Shaping a nanobody against ModA

The binder covers a patch of strands, loops and helix on ModA, the molybdate-binding protein of Rhodobacter capsulatus. It is a nanobody of 123 residues, numbered sequentially, as is the target. Every structure and outcome here is computed, and none has been measured.

Target sequence: GEVIAAVAANFTEPAKEIGALFTEKTGHTVTYAFGPSGQFYTQITQGAPFEVFLSADASRPKKAVEEGYAVPGSDFTYAVGKLVLWSADPARVDDKGAVLKTDLEHVAIADPKSAPYGAAAIEVMQKLGVYETLEPKLVTGKSISQAYEFAATGNAPVGFVAYSQVIGKEGGSSWMVPQDLYKPIKQDAVLLKTGAEDAAAKAYLDFLKTPEALEIIRKYGYVTE

Starting binder: EVQLVESGGGLVQPGGSLRLSCAASGFTVSDSLFIGWVRRAPGKGEELVAYINPEEGFTWYADSVKGRFTISADISKNTAYLQMNSLRVEDTAVYYCARKGGPKDGGKSRLYWGQGTLVTVSS

The binder's framework residues E46 and L48 pair with the backbone of target Y32. Its W60 lies against target A33, F40 and Q43, while its F34 and Y51 cover the loop around target P49. Each candidate makes changes to the template, the best binder so far.

Which way does predicted binding move with F to Q at position 58 and L to M at position 111, where the old residues touch target Q46 and I4 respectively? Nowhere, so the template stays. Both contacts persist, and the glutamine hydrogen-bonds to the backbone of target Q46, but binder E46 loses its backbone pairing, perhaps offsetting that bond.

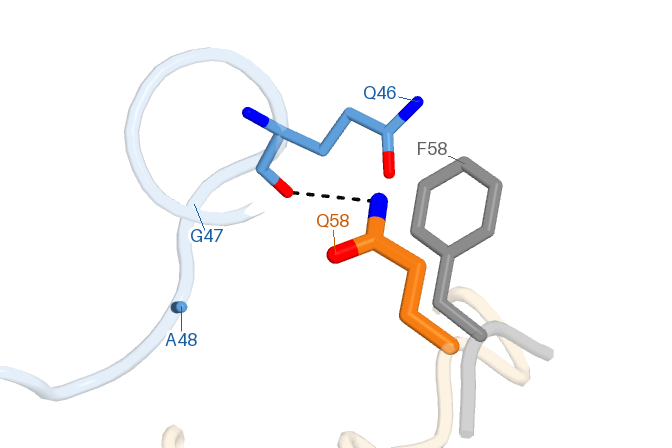
F to Q at position 58, with the old side chain gray, the new one orange, and target Q46, G47 and A48 blue. Dashes in these pictures mark polar contacts in a single prediction; the text goes by what most predictions agree on, which may be fewer bonds.

Gain, loss or neither from V to I at position 29, L to D at position 33 and K to R at position 108, where only the leucine grazes the target, at G47? A slight predicted gain, and this becomes the template. The aspartate also just grazes G47 and the others make no lasting contact, so the contacts leave the gain unexplained.

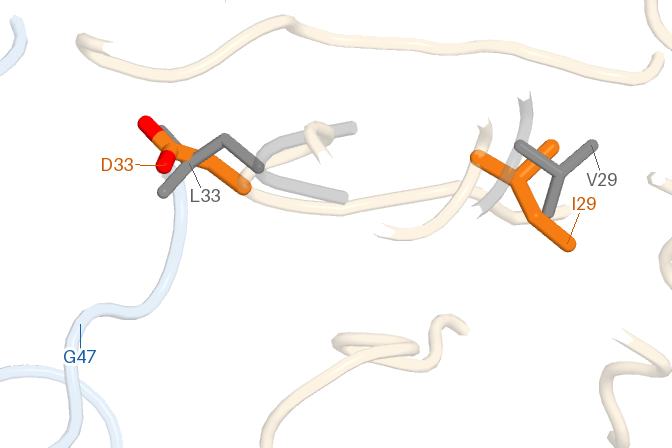
L to D at position 33 and V to I at position 29, with target G47.

Would the binder hold more firmly with P to R at position 103 and G to R at position 107, CDR3 sites without steady target contact? No, it is predicted to hold about as before, and the template stays. Neither arginine finds a partner on ModA.

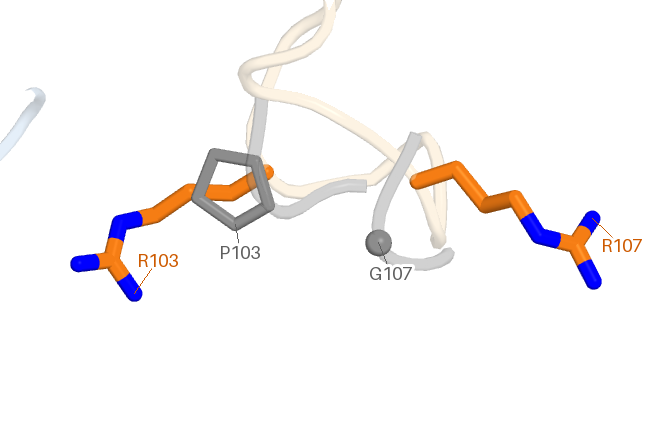
P to R at position 103 and G to R at position 107, with no target residue close enough to draw.

Is the binder better with T to Q at position 59 and L to H at position 111, given the threonine's backbone hydrogen bond to target Q43 and the leucine's contact with target I4? No, it is predicted to be on par, and the template stays. The pose shifts and the histidine hydrogen-bonds to target E2 and E51, while binder positions 51 and 59 lose their bonds to target Q43. These effects may cancel.

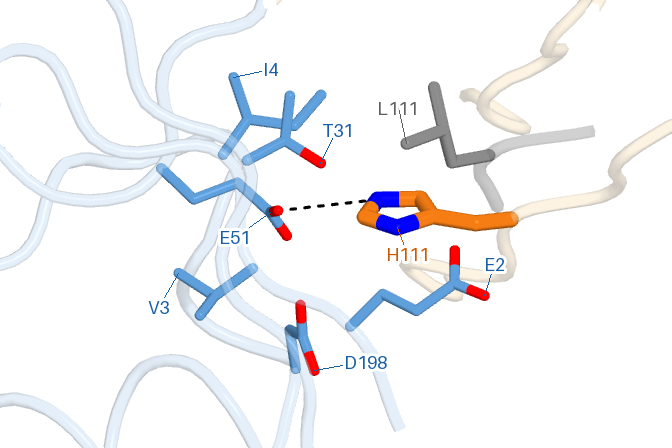
L to H at position 111, with target E2, I4 and E51 among the neighbours.

Where does predicted binding go with F to T at position 58, which rests on target Q46, and R to P at position 108, which has no steady contact? It stays flat, and neither change is kept. The threonine only brushes target Q43 and Q46, suggesting that a ring is dispensable here.

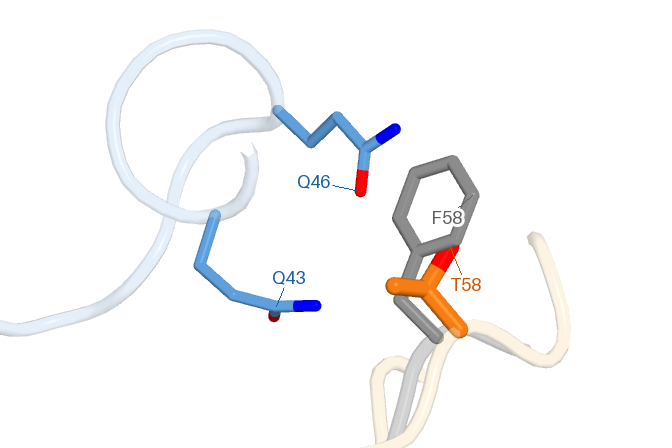
F to T at position 58, with target Q43 and Q46.

Is anything gained or lost from D to L at position 33, which grazes target G47, and G to R at position 107, which has no partner? A loss is predicted, so the template stays. The leucine makes no steady contact and the arginine skims target T194. Binder E46 loses its backbone pairing and binder Y51 its bond to target Q43, which may explain the drop.

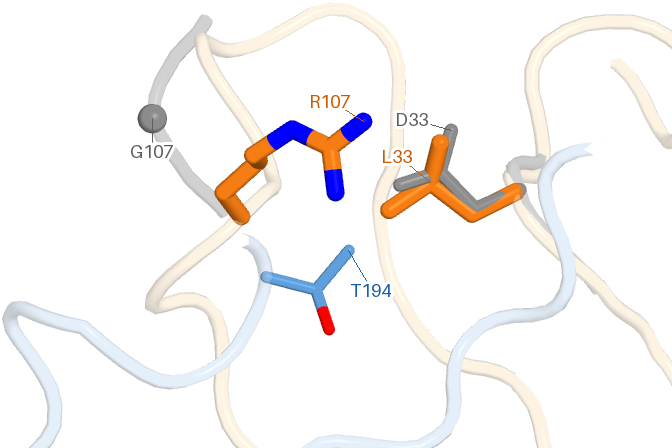
G to R at position 107 and D to L at position 33, with target T194 and the old binder laid onto the new pose.

Binder F34 touches target I4 and P49, and binder F58 touches target Q46. Binder Y51 hydrogen-bonds to target Q43 and covers A48, P49 and F50. Would F to V at position 34, Y to W at position 51 and F to Y at position 58 tighten the hold? No, the predicted hold is far weaker, and the template stays. The binder cannot be placed reliably. Tryptophan lacks tyrosine's hydroxyl and valine offers less surface, both plausible causes that this candidate cannot separate.

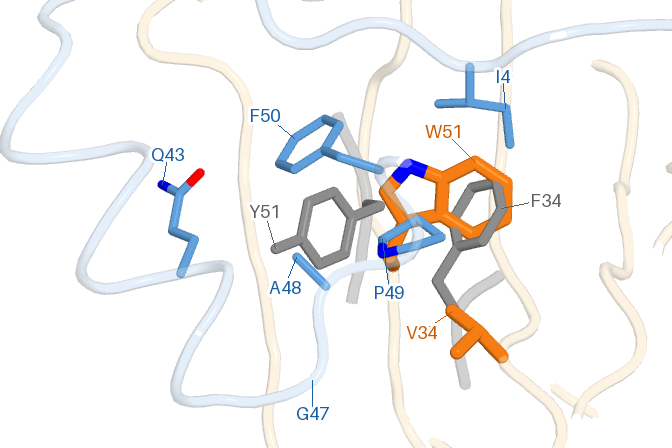
Y to W at position 51 and F to V at position 34, with target I4, Q43 and G47 to F50.

Do F to L at position 34, which touches target I4 and P49, and F to T at position 58, which touches target Q46, make a better binder? No, the prediction is level, and neither is kept. The threonine makes no steady contact, but the leucine still covers target P49, so a sizeable nonpolar side chain may suffice at 34.

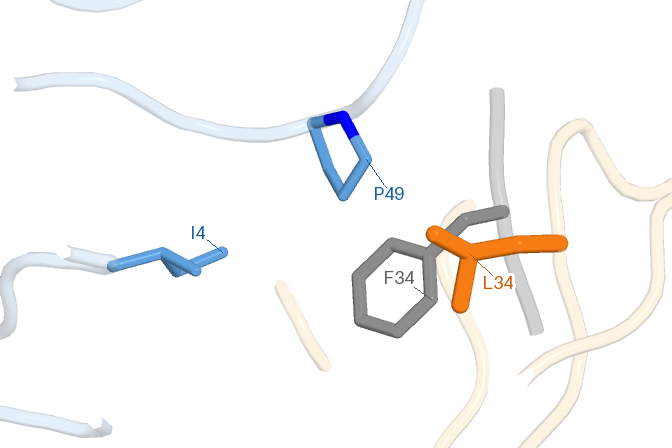
F to L at position 34, with target I4 and P49.

Binder Y51 bridges target Q43 and the P49 loop, while binder F58 and L111 meet target Q46 and I4. Which way does predicted binding move with Y to V at position 51, F to S at position 58 and L to N at position 111? Steeply downward, and the template stays. No trustworthy pose emerges. Positions 58 and 111 accept polar residues in other candidates, so losing the tyrosine is the likeliest cause.

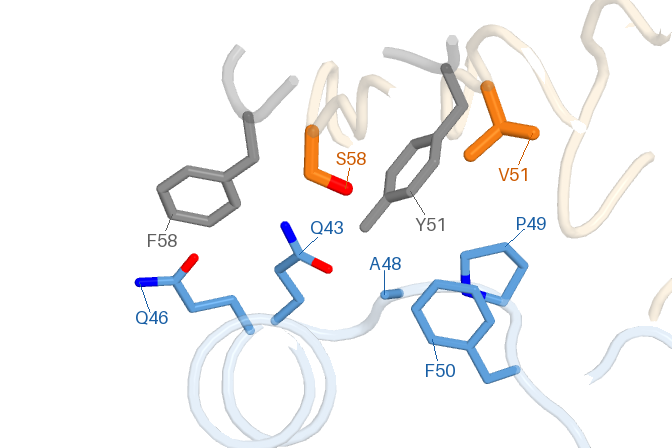
Y to V at position 51 and F to S at position 58, with target Q43, Q46 and A48 to F50.

Gain, loss or neither from D to P at position 33, G to E at position 101 and D to P at position 105, where only position 33 brushes the target, at G47? Neither is predicted, and the template stays. None of the new residues engages ModA steadily, which may be why they are tolerated.

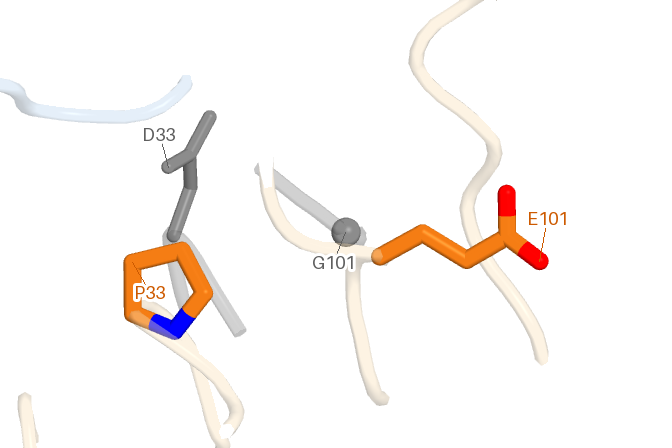
D to P at position 33 and G to E at position 101, with no target residue close enough to draw.

Would the grip be firmer with N to D at position 53, which lacks a steady contact, and F to I at position 58, which lies against target Q46? No, the computed grip is much the same, and neither is kept. The aspartate finds no partner, and the isoleucine only skims target Q43 and Q46.

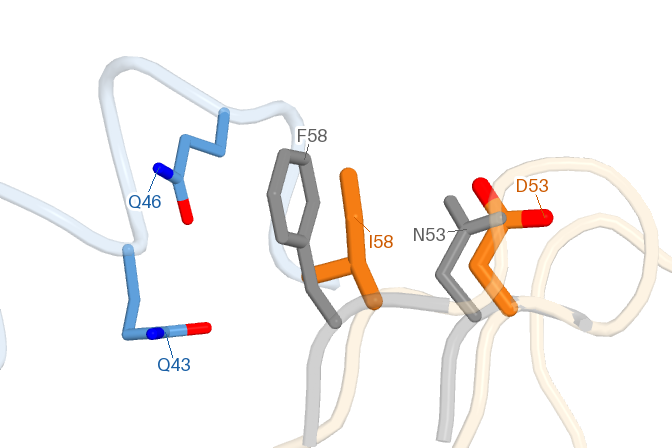
F to I at position 58 and N to D at position 53, with target Q43 and Q46.

Binder S30 has no steady partner, binder D33 grazes target G47, and binder F58 meets target Q46. Do S to R at position 30, D to Y at position 33 and F to I at position 58 improve on the template? No, the candidate is predicted to be poorer and is dropped. The tyrosine bonds to the backbone of target G47 and touches P49 and T194, and the isoleucine meets Q46. However, binder Y51 and D63 lose their bonds to target Q43 and S143, which may outweigh the additions.

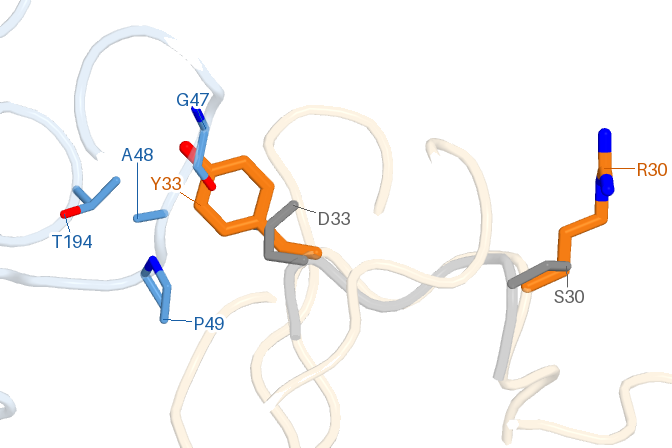
D to Y at position 33 and S to R at position 30, with target G47, A48, P49 and T194.

Which direction does predicted binding take with F to I at position 58, which touches target Q46, and K to R at position 104, which has no steady contact? Upward, and this becomes the template. The isoleucine rests on target Q46, the arginine stays free, and binder E46 settles against target T31. The same isoleucine appears in flat and poorer candidates, so it cannot take the credit alone.

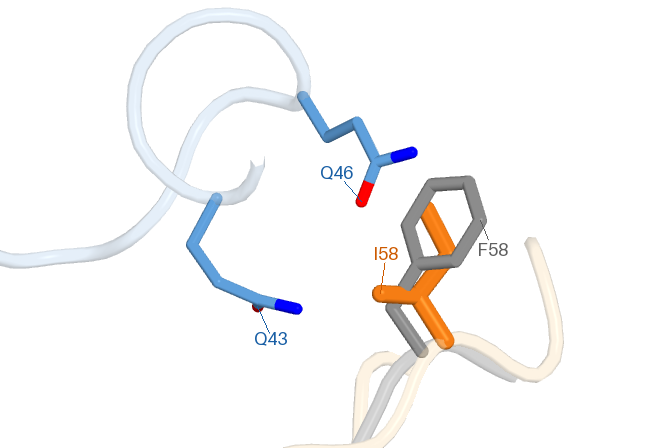
F to I at position 58, with target Q43 and Q46.

Is there a gain or a loss from I to L at position 58 and L to Y at position 111, which touch target Q46 and I4? Neither is predicted, and the template stays. Both contacts survive and the new leucine also reaches target Q43, suggesting that these sites accommodate varied shapes.

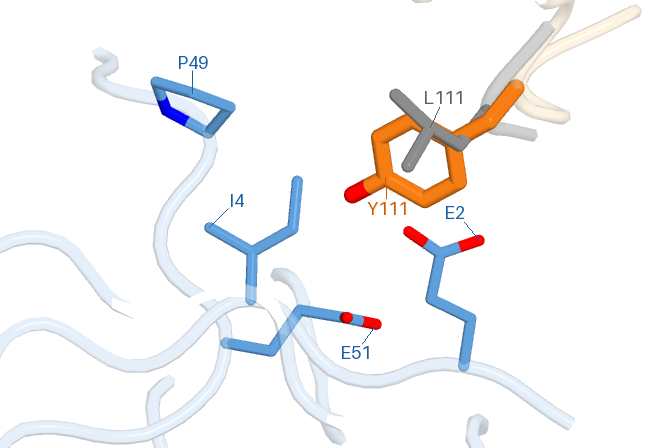
L to Y at position 111, with target E2, I4, P49 and E51.

Binder F34 now covers target G47, A48 and P49, binder I58 meets target Q46, and the backbone of binder T59 bonds to target Q43. Would F to H at position 34, I to L at position 58 and T to L at position 59 hold ModA more firmly? No, less firmly in the prediction, so the template stays. The leucines preserve the old contacts, and the histidine touches target P49 and bonds to the G47 backbone. Its polar ring may suit that proline less well, though its effect is not isolated.

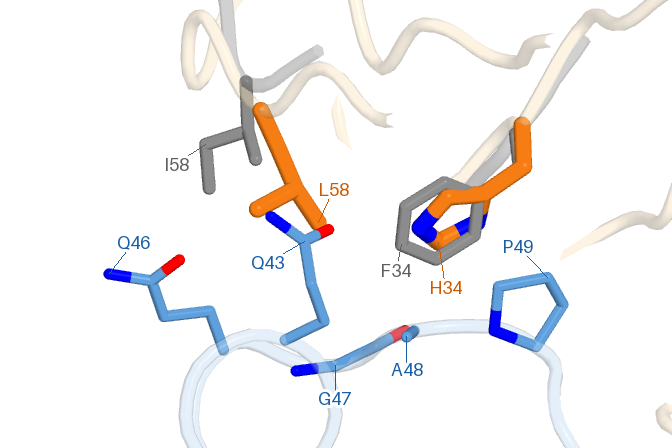
F to H at position 34 and I to L at position 58, with target Q43 and Q46 to P49.

Is the binder better with D to Y at position 33 and E to K at position 56, neither of which has a steady contact in this template? Yes, it is predicted to be better, and both are carried forward. The tyrosine only brushes target G47, and the lysine Q46. Removing negative charge might help, but the same tyrosine appears in an earlier loss, and such light contacts explain little.

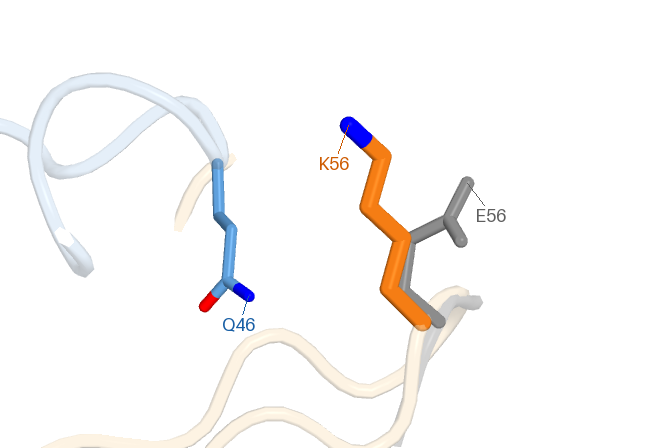
E to K at position 56, with target Q46.

How does predicted binding move with G to R at position 102 and P to R at position 103, both without steady target partners? It rises, and this becomes the template. Neither arginine makes a lasting contact. Longer-range attraction or an altered loop shape is possible, although arginines at 103 and 107 bring no gain in an earlier template.

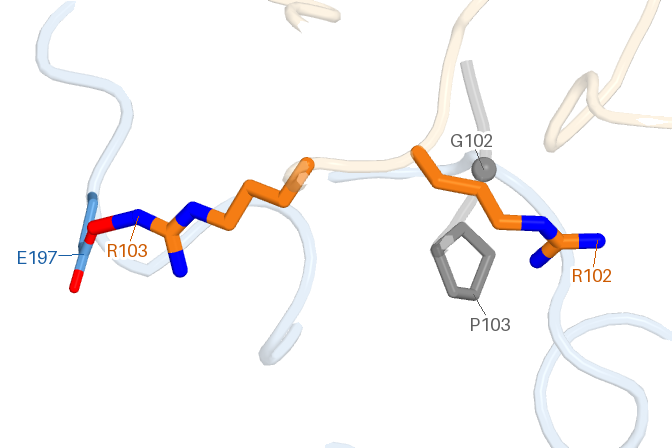
P to R at position 103 and G to R at position 102, with target E197 and the old binder laid onto the new pose.

Gain, loss or neither from I to Y at position 58, which rests on target Q46, and R to S at position 103, which has no steady partner? A predicted loss, so the template stays. The tyrosine still meets target Q46, the serine is free, and binder K100 gains a salt bridge to target E51, so the contacts do not account for the decline.

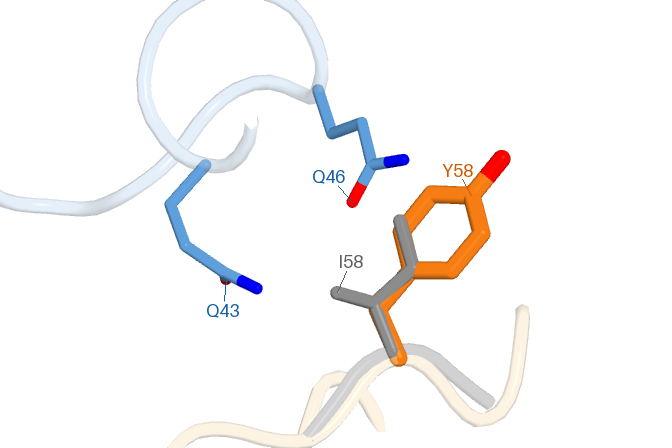
I to Y at position 58, with target Q43 and Q46.

The best design overall carries I29, Y33, K56, I58, R102, R103, R104 and R108. It is predicted to bind far better than the start, with a confidently modelled interface.

Final binder: EVQLVESGGGLVQPGGSLRLSCAASGFTISDSYFIGWVRRAPGKGEELVAYINPEKGITWYADSVKGRFTISADISKNTAYLQMNSLRVEDTAVYYCARKGRRRDGGRSRLYWGQGTLVTVSS

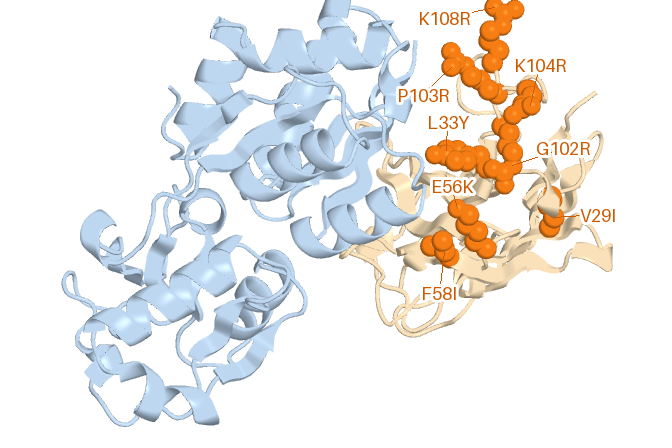
The final complex, with the target pale blue, the binder pale orange and side chains that differ from the start as orange spheres.

What does ModA want from a binder? The predictions favor keeping the core intact. Binder E46 and L48 pair with the backbone of target Y32, binder V38 and E46 meet target T31, and binder D63 bonds to target F34 and S143. Binder W60 spreads its large ring over target A33, F40 and Q43. None of these is varied, so their importance is inferred from structure alone.

The predictions also favor tyrosine at binder position 51, whose ring covers target P49 and F50 while it bonds to Q43, and a sizeable nonpolar residue, F or L, at position 34. Positions 58 and 111 are more forgiving, with isoleucine and leucine serving well. Lysine at 56 and arginines at 102 to 104 accompany predicted gains, though always alongside another change, and added positive charge does not help everywhere.

The predictions argue against replacing binder Y51, and against V or H at 34 or Y at 58, although each is seen only in combination. They also give little reason to add new hydrogen bonds at the expense of those already anchoring the binder to the target's strand and helix.